# Antibody Fv design against flagellar protein FliT

A helical tryptophan is the landmark of this site on FliT, a flagellar protein from Aeromonadaceae. Charged residues follow it along the helix, and a neighbouring helix ends in a polar loop.

Target sequence: MTPLDELSELDTRLLAALQQPDSLEPGWLDQQLARRAALLARVIEQAQVSAEQASELVARSRRVKEAAEQTRQWFADRLARMQKGRRSVKAYQNIKRNQE

Starting Fv: VH: EVQLQQSGPELVKPGASVKISCKASGYTFTDYNMNWVKQSHGKNLEWIGLIVPLNDNTRYNQKFKGKATLTVDKSSRTAYMELLSLTSEDSAVYYCARFDLVIPGFDVWGAGTTVTVSS VL: DIQMTQTTSSLSASLGDRVTISCRASQDVFKYLHWYQQKPDGTVNLLIFYTSKLASGVPSRFSGSGSGTDYSLTISNLEQEDIATYFCQQAFDSPFTFGGGTKLEIK

Co-folded model of the target and the binder:
């Protein structure tokens, strides 16, 4: 199996997993992106892709980057919800304590 | 042109099952998850669930677990929804809609499939 | 579940008017809020995604705004083709829920 084929298989699994981001952990995503970077470096080093393969790879790489960025933003927004919930509980506890 | 072609209207008896289809064309089927939406009485929209065509992973609105089953056939680029144990409350228009990771939202909808449950 | 409320169920306006349709979430949806147009024939189109971004091919007379729990869709310079029902949808937390819809008619 060529590095290009391995990269294409990784991207297929990655994009499918990103369609359900709430089942993913941030560490897993970072690990997959690191694996992707290593495979891409091997593809570039071999310099044996057609113009059509290169064009498809560029388009797919843009889609992967954009989906990953949106997934990271979604993780950040869910963390913000958790922190907002902590603040609301703390404010309620302070109100009850002050009324004592 | 990106299109989702849904199967025709269904008239079914209470207690029966129905399976409706949504055939995709004009795009790479495995790049988008497929969603199903119920519209009751011409107004209320409810998200039923989604399926990821590449790996058959599903996610359901808890309200529809046990009622709806989502499947795909990648070779025919067709998504299916089966509704079980039909009652009059299942009479509705059912839409399929694709979701894009990069431009979130249901950007392409089918025309809808009317399901009528009559005694 | 996050409840989405569109308090105005129907609305009449004149051609050329500016109309604002409101949508309220029961909790913060972090701008993961979309607007859909359903034409009288049942055809559904995405108008606005992520609060304020226009979907492909949508006229610039449509705009969206909001944050937290309060969101709105604005249609400036109403045209005959804008006769439709407008739905908001939150996509922050599963299940992805819709507002009850606002039916727009041109008088």
């Amino acid at each position: 199996m060529t590095p290009l084929d391995e990269l294409s298989e990784l991207d297929t699994r990655l994009l499918a997993a990103l369609q359900q981001p709430d089942s993913l952990e941030p560490g897993w995503l970072d690990q997959q992106l690191a694996r992707r970077a290593a495979l891409l470096a091997r593809v570039i080093e071999q310099a044996q892709v057609s113009a059509e393969q290169a064009s498809e790879l560029v388009a797919r790489s843009r889609r992967v980057k954009e989906a990953a960025e949106q997934t990271r933003q979604w993780f950040a927004d869910r963390l913000a919800r958790m922190q907002k919930g902590r603040r609301s509980v703390k404010a309620y506890q302070n109100i009850k304590r002050n009324q004592e | 042109e990106v299109q989702l072609q849904q199967s025709g209207p269904e008239l079914v008896k209470p207690g029966a099952s129905v399976k409706i289809s949504c055939k995709a064309s004009g795009y790479t089927f495995t790049d988008y998850n497929m969603n199903w939406v119920k519209q009751s009485h011409g107004k209320n929209l409810e998200w039923i669930g989604l399926i990821v065509p590449l790996n058959d992973n599903t996610r359901y609105n808890q309200k529809f677990k046990g009622k709806a089953t989502l499947t795909v056939d990648k070779s025919s680029r067709t998504a299916y929804m089966e509704l079980l144990s039909l009652t009059s409350e299942d009479s509705a228009v059912y839409y399929c809609a694709r979701f894009d990771l990069v431009i979130p939202g249901f950007d392409v909808w089918g025309a809808g499939t009317t399901v009528t449950v009559s005694s | 579940d996050i409840q989405m409320t569109q308090t105005t169920s129907s609305l009449s306006a004149s051609l050329g008017d500016r109309v604002t349709i409101s949508c309220r979430a029961s909790q913060d949806v972090f701008k993961y809020l979309h607007w859909y147009q359903q034409k009288p024939d049942g055809t559904v189109n995405l108008l606005i995604f992520y609060t304020s971004k226009l979907a492909s091919g949508v006229p610039s007379r449509f705009s969206g705004s909001g944050s937290g729990t309060d969101y709105s869709l604005t249609i400036s310079n109403l045209e005959q083709e804008d006769i439709a029902t407008y739905f908001c949808q939150q996509a922050f937390d599963s299940p992805f829920t819709f507002g009850g819809g606002t039916k727009l008619e041109i008088k």

Every structure, gain, loss and tie described here is computed, not measured. Binder residues are marked HC (heavy chain) or LC (light chain) and numbered sequentially along each chain; unmarked residues are FliT's. Each trial modifies the best design so far, called the parent.

## The heavy-chain loops and their light-chain neighbours

Trial 1 sets HC L54N with LC S94R against the parent, and predicted binding is superior. The leucine lies against T12 and A16, while the asparagine keeps only A16. The arginine brushes Q19 and D22, where serine had no lasting contact. A positive charge near D22 may help, but neither substitution is tested alone. Both are carried forward.

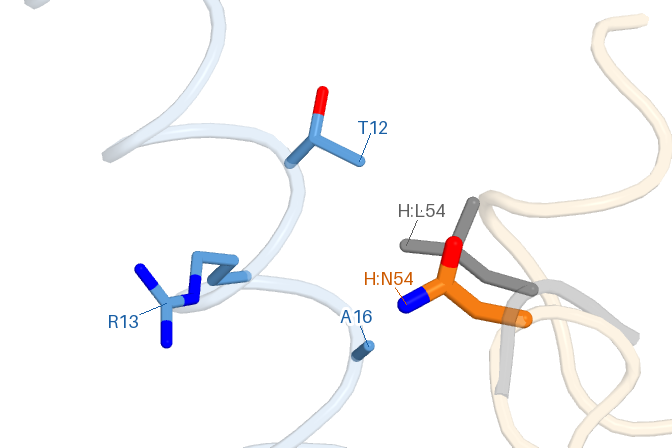
HC L54N near T12, R13 and A16, with the old side chain gray, the new one orange and target residues blue. Only one of the repeated predictions is pictured each time, with dashes for its possible hydrogen bonds; the discussion ignores those that don't recur across predictions.

In trial 2, HC R59L with HC P104D is predicted to make the binder far inferior to the parent. Beforehand, HC R59 forms a salt bridge with D22 and HC P104 rests on Q70. The variant cannot be placed reliably on FliT, so the lost charge pair and the new acid in CDR-H3 are both possible causes.

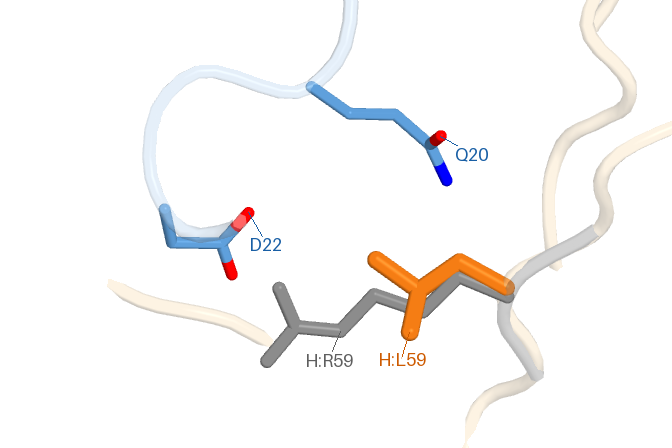
HC R59L near Q20 and D22, with the variant laid onto the parent's pose.

With the parent as baseline, HC V102W in trial 3 sharply lowers predicted affinity. The valine fits against E66 and A67, whereas tryptophan yields no dependable model of the complex. The indole is probably too bulky for this spot on the helix.

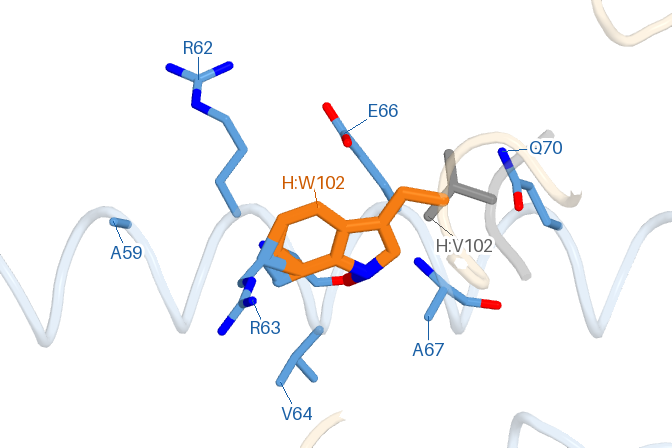
HC V102W beside R63, E66, A67 and Q70.

If HC Y32M and LC Y32L are made, as in trial 4, binding is expected to be far poorer. HC Y32 lies against R63 and hydrogen-bonds to it. LC Y32 covers W74 and D77 while bonding to Q70, D77 and the W74 backbone. The variant's placement is uncertain, but neither replacement offers a ring or a hydroxyl, which plausibly matters at one or both positions.

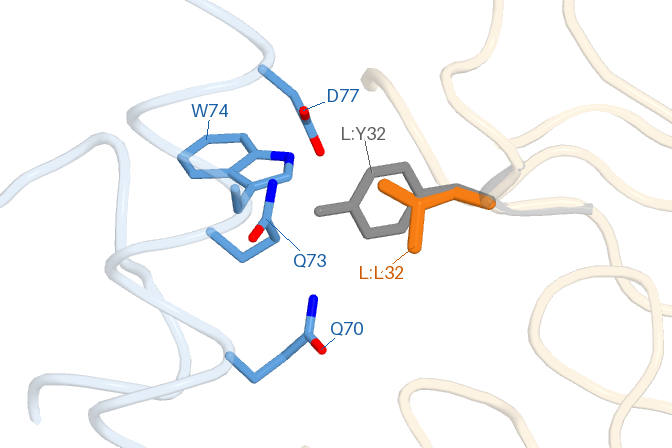
LC Y32L near Q70, W74 and D77, with the variant laid onto the parent's pose.

In trial 5, HC L50V weakens predicted binding. The leucine has no persistent contact with FliT, and the valine only grazes Q20. New hydrogen bonds appear elsewhere, to T12, Q19 and S23, so the contacts do not explain the loss.

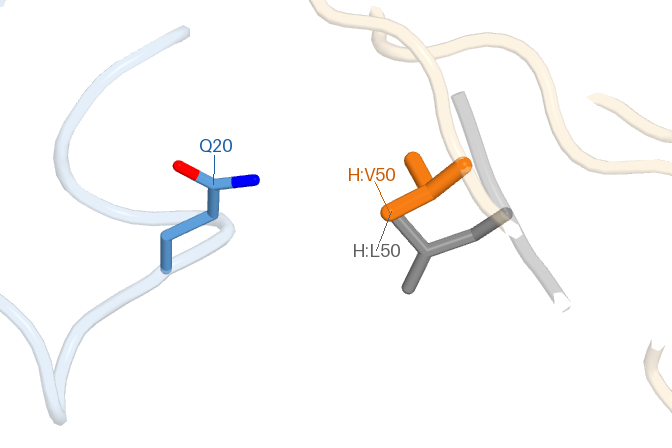
HC L50V beside Q20.

Trial 6 compares HC D31L plus HC Y32S with the parent, and computed binding is about the same. HC L31 retains the backbone hydrogen bonds to Q19 and R63, which need no particular side chain, and adds contact with L15. The serine gives up the tyrosine's hold on R63. These changes may offset each other or may both be minor; neither is kept.

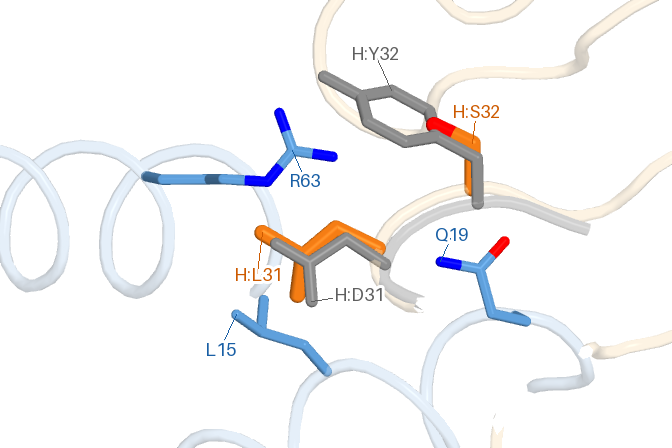
HC D31L and HC Y32S near L15, Q19 and R63.

## The W74 helix and the Q20 edge

In trial 7, LC F92L leaves modelled binding on par with the parent. Leucine preserves the backbone hydrogen bond to W74 and the packing against D77, R78 and R81. It loses the ring's contact with W74, which HC F99 and HC P104 now touch. An aliphatic side chain appears sufficient, though the parent stays.

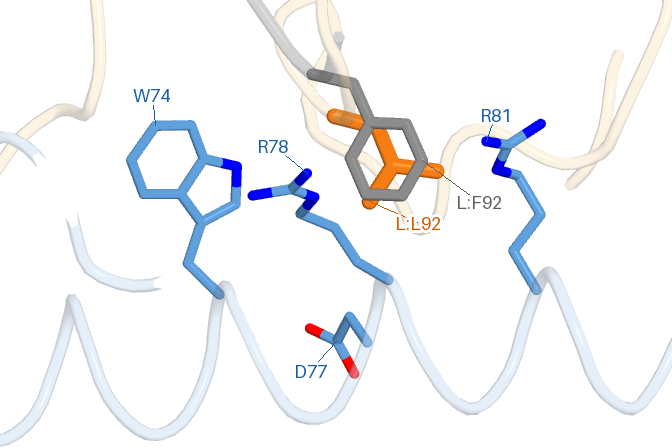
LC F92L among W74, D77, R78 and R81.

LC F30Y, in trial 8, keeps predicted affinity at the parent's level. Tyrosine still lies across D77 and R81 but loses A80. The ring seems to do the work, with no evident benefit from the hydroxyl, and phenylalanine remains.

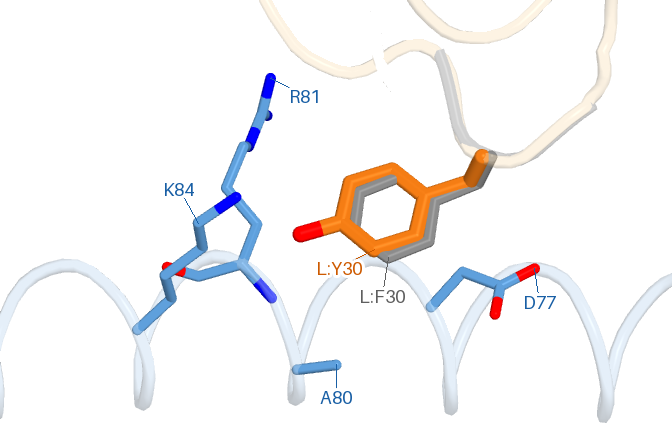
LC F30Y beside D77, A80, R81 and K84.

With HC N57E in trial 9, binding is expected to be comparable. The asparagine's hydrogen bond to Q20 gives way to a glancing contact, and the HC D31 backbone loses its bond to R63. Neither bond looks essential. The substitution is not adopted.

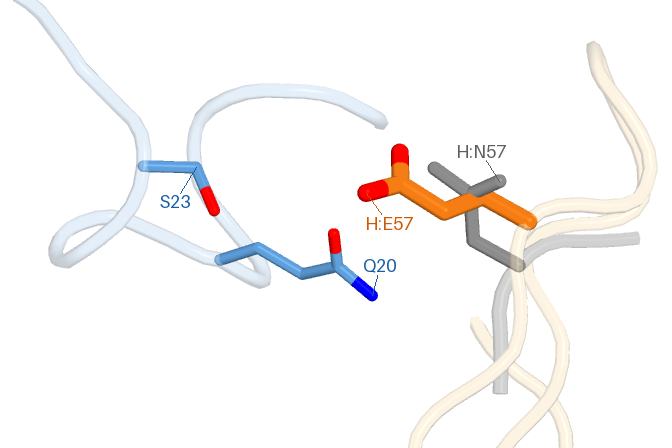
HC N57E near Q20 and S23.

In trial 10, LC Y32K greatly weakens predicted binding. Lysine could in principle pair with D77, yet no trustworthy bound arrangement emerges. The tyrosine's flat ring and hydrogen bonds around Q70, W74 and D77 seem hard to replace. Its loss could also account for trial 4, especially as trial 6 tolerates losing HC Y32.

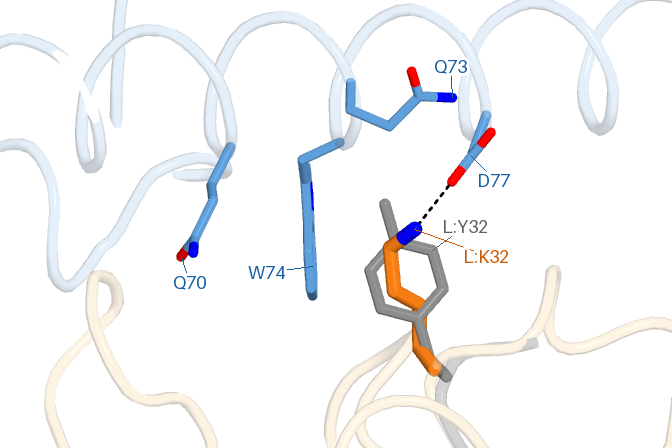
LC Y32K among Q70, Q73, W74 and D77.

Trial 11 sets LC F30E with LC D93Y against the parent, and modelled binding is inferior. The glutamate keeps contact with R81 but gives up the ring's packing on D77 and A80, and brings a negative charge close to D77. The tyrosine merely skims R81, where aspartate formed salt bridges with R78 and R81. Both changes look electrostatically unfavorable, though their shares cannot be separated.

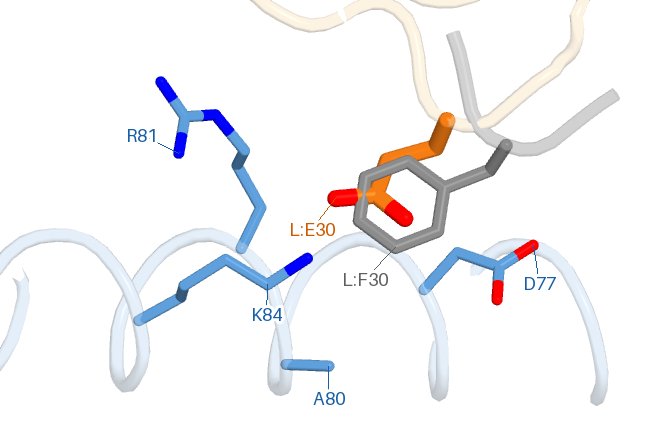
LC F30E beside D77, A80, R81 and K84.

## The heavy chain around A16 and Q19

In trial 12, HC V52L is predicted to leave the binder level with the parent. Valine touches Q19, and the longer leucine reaches Q20 as well, while the HC D31 backbone bond to R63 disappears. There appears to be room for the extra bulk but little reward, so valine stays.

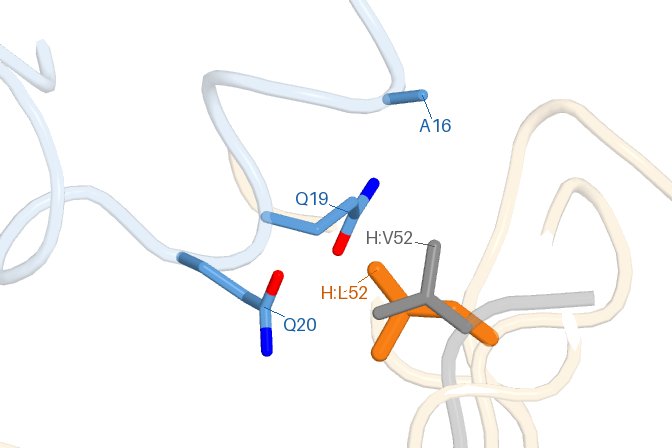
HC V52L near A16, Q19 and Q20.

Relative to the parent, HC N33S in trial 13 greatly raises computed affinity. Both residues nestle against Q19, but asparagine bonds to it through the backbone and serine through its side chain. The salt bridge with R63 also passes from HC D100 to HC D31. The smaller residue may let the loop settle better around Q19. This variant becomes the parent.

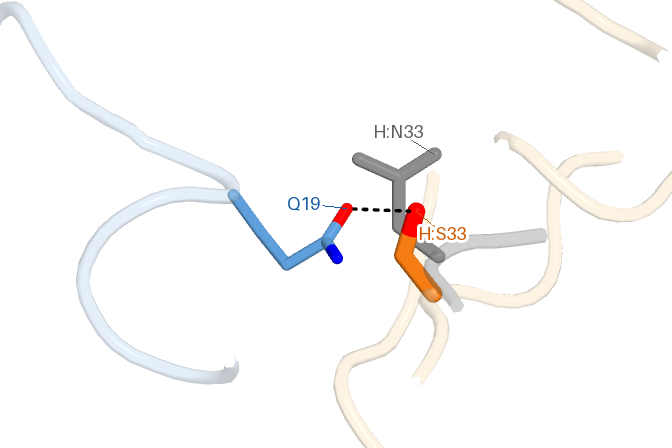
HC N33S beside Q19.

If HC Y32R is made, as in trial 14, predicted binding is comparable. In this parent the tyrosine only brushes Q19 and R63, and arginine does likewise. Such loose contact may explain why a positive charge is tolerated near R63. The tyrosine is retained.

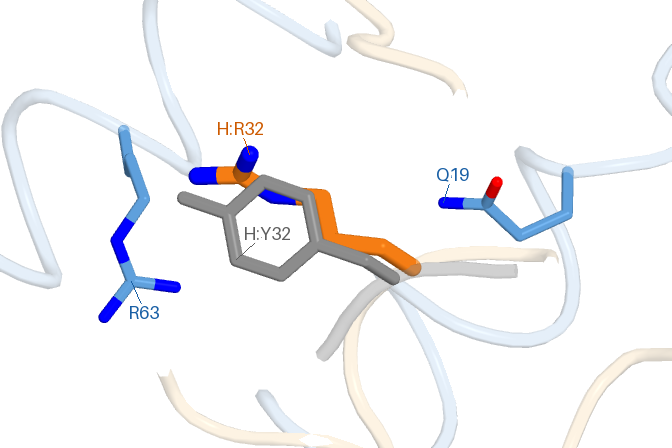
HC Y32R near Q19 and R63.

In trial 15, HC N54V with HC F99K improves predicted binding. Valine touches A16 alone, where the parent's asparagine meets T12 too. Lysine makes no stable contact in place of the phenylalanine's faint one with Q19. Elsewhere, HC S33 loses its side-chain bond and packing with Q19, the HC T30 backbone bonds to Q19, HC R59 meets Q20, and HC D100 takes back the R63 salt bridge. The gain may come from this rearrangement and cannot be assigned to either substitution. Both are kept.

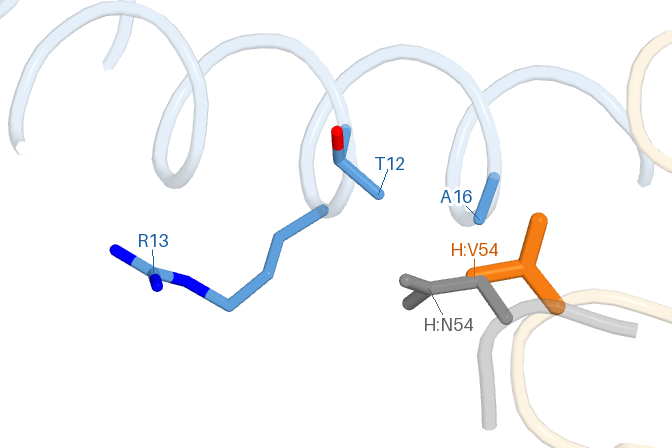
HC N54V near T12, R13 and A16.

## The whole interface

The best design carries HC N33S, HC L54V (by way of asparagine), HC F99K and LC S94R. It is predicted to bind far better than the start, and its interface is modelled with confidence.

Final Fv: VH: EVQLQQSGPELVKPGASVKISCKASGYTFTDYSMNWVKQSHGKNLEWIGLIVPVNDNTRYNQKFKGKATLTVDKSSRTAYMELLSLTSEDSAVYYCARKDLVIPGFDVWGAGTTVTVSS VL: DIQMTQTTSSLSASLGDRVTISCRASQDVFKYLHWYQQKPDGTVNLLIFYTSKLASGVPSRFSGSGSGTDYSLTISNLEQEDIATYFCQQAFDRPFTFGGGTKLEIK

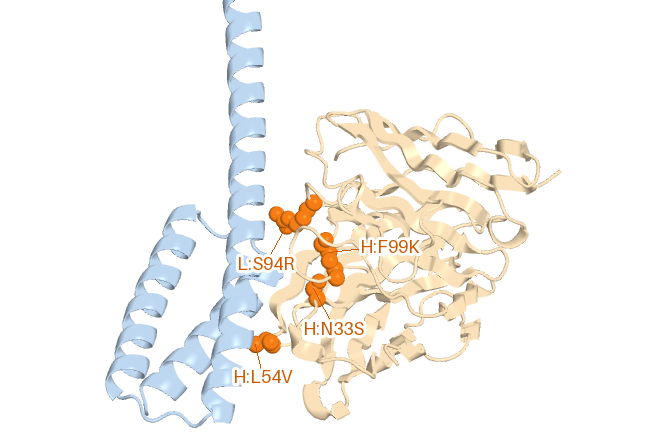
The final complex, with FliT pale blue, the binder pale orange and side chains that differ from the start as orange spheres.

Along the W74 helix, the predictions favor tyrosine at LC 32, flanked by a ring at LC 30 and a sizeable hydrophobic residue at LC 92. The favored design also matches FliT's charges: LC D93 with R78 and R81, LC D28 with K84, HC D100 with R63, and LC R94 with D22. None of these pairs is tested in isolation.

Around Q19, the predictions favor a small serine at HC 33, the clearest single gain, in a loop that holds Q19 through its backbone. They also prefer leucine to valine at HC 50 and a compact valine at HC 102. HC 32, HC 52 and HC 57 allow some variation.

The predictions argue against great bulk at HC 102 and against replacing LC Y32. On the evidence of paired substitutions only, they also disfavor acids at LC 30 or HC 104 and the removal of LC D93 or HC R59.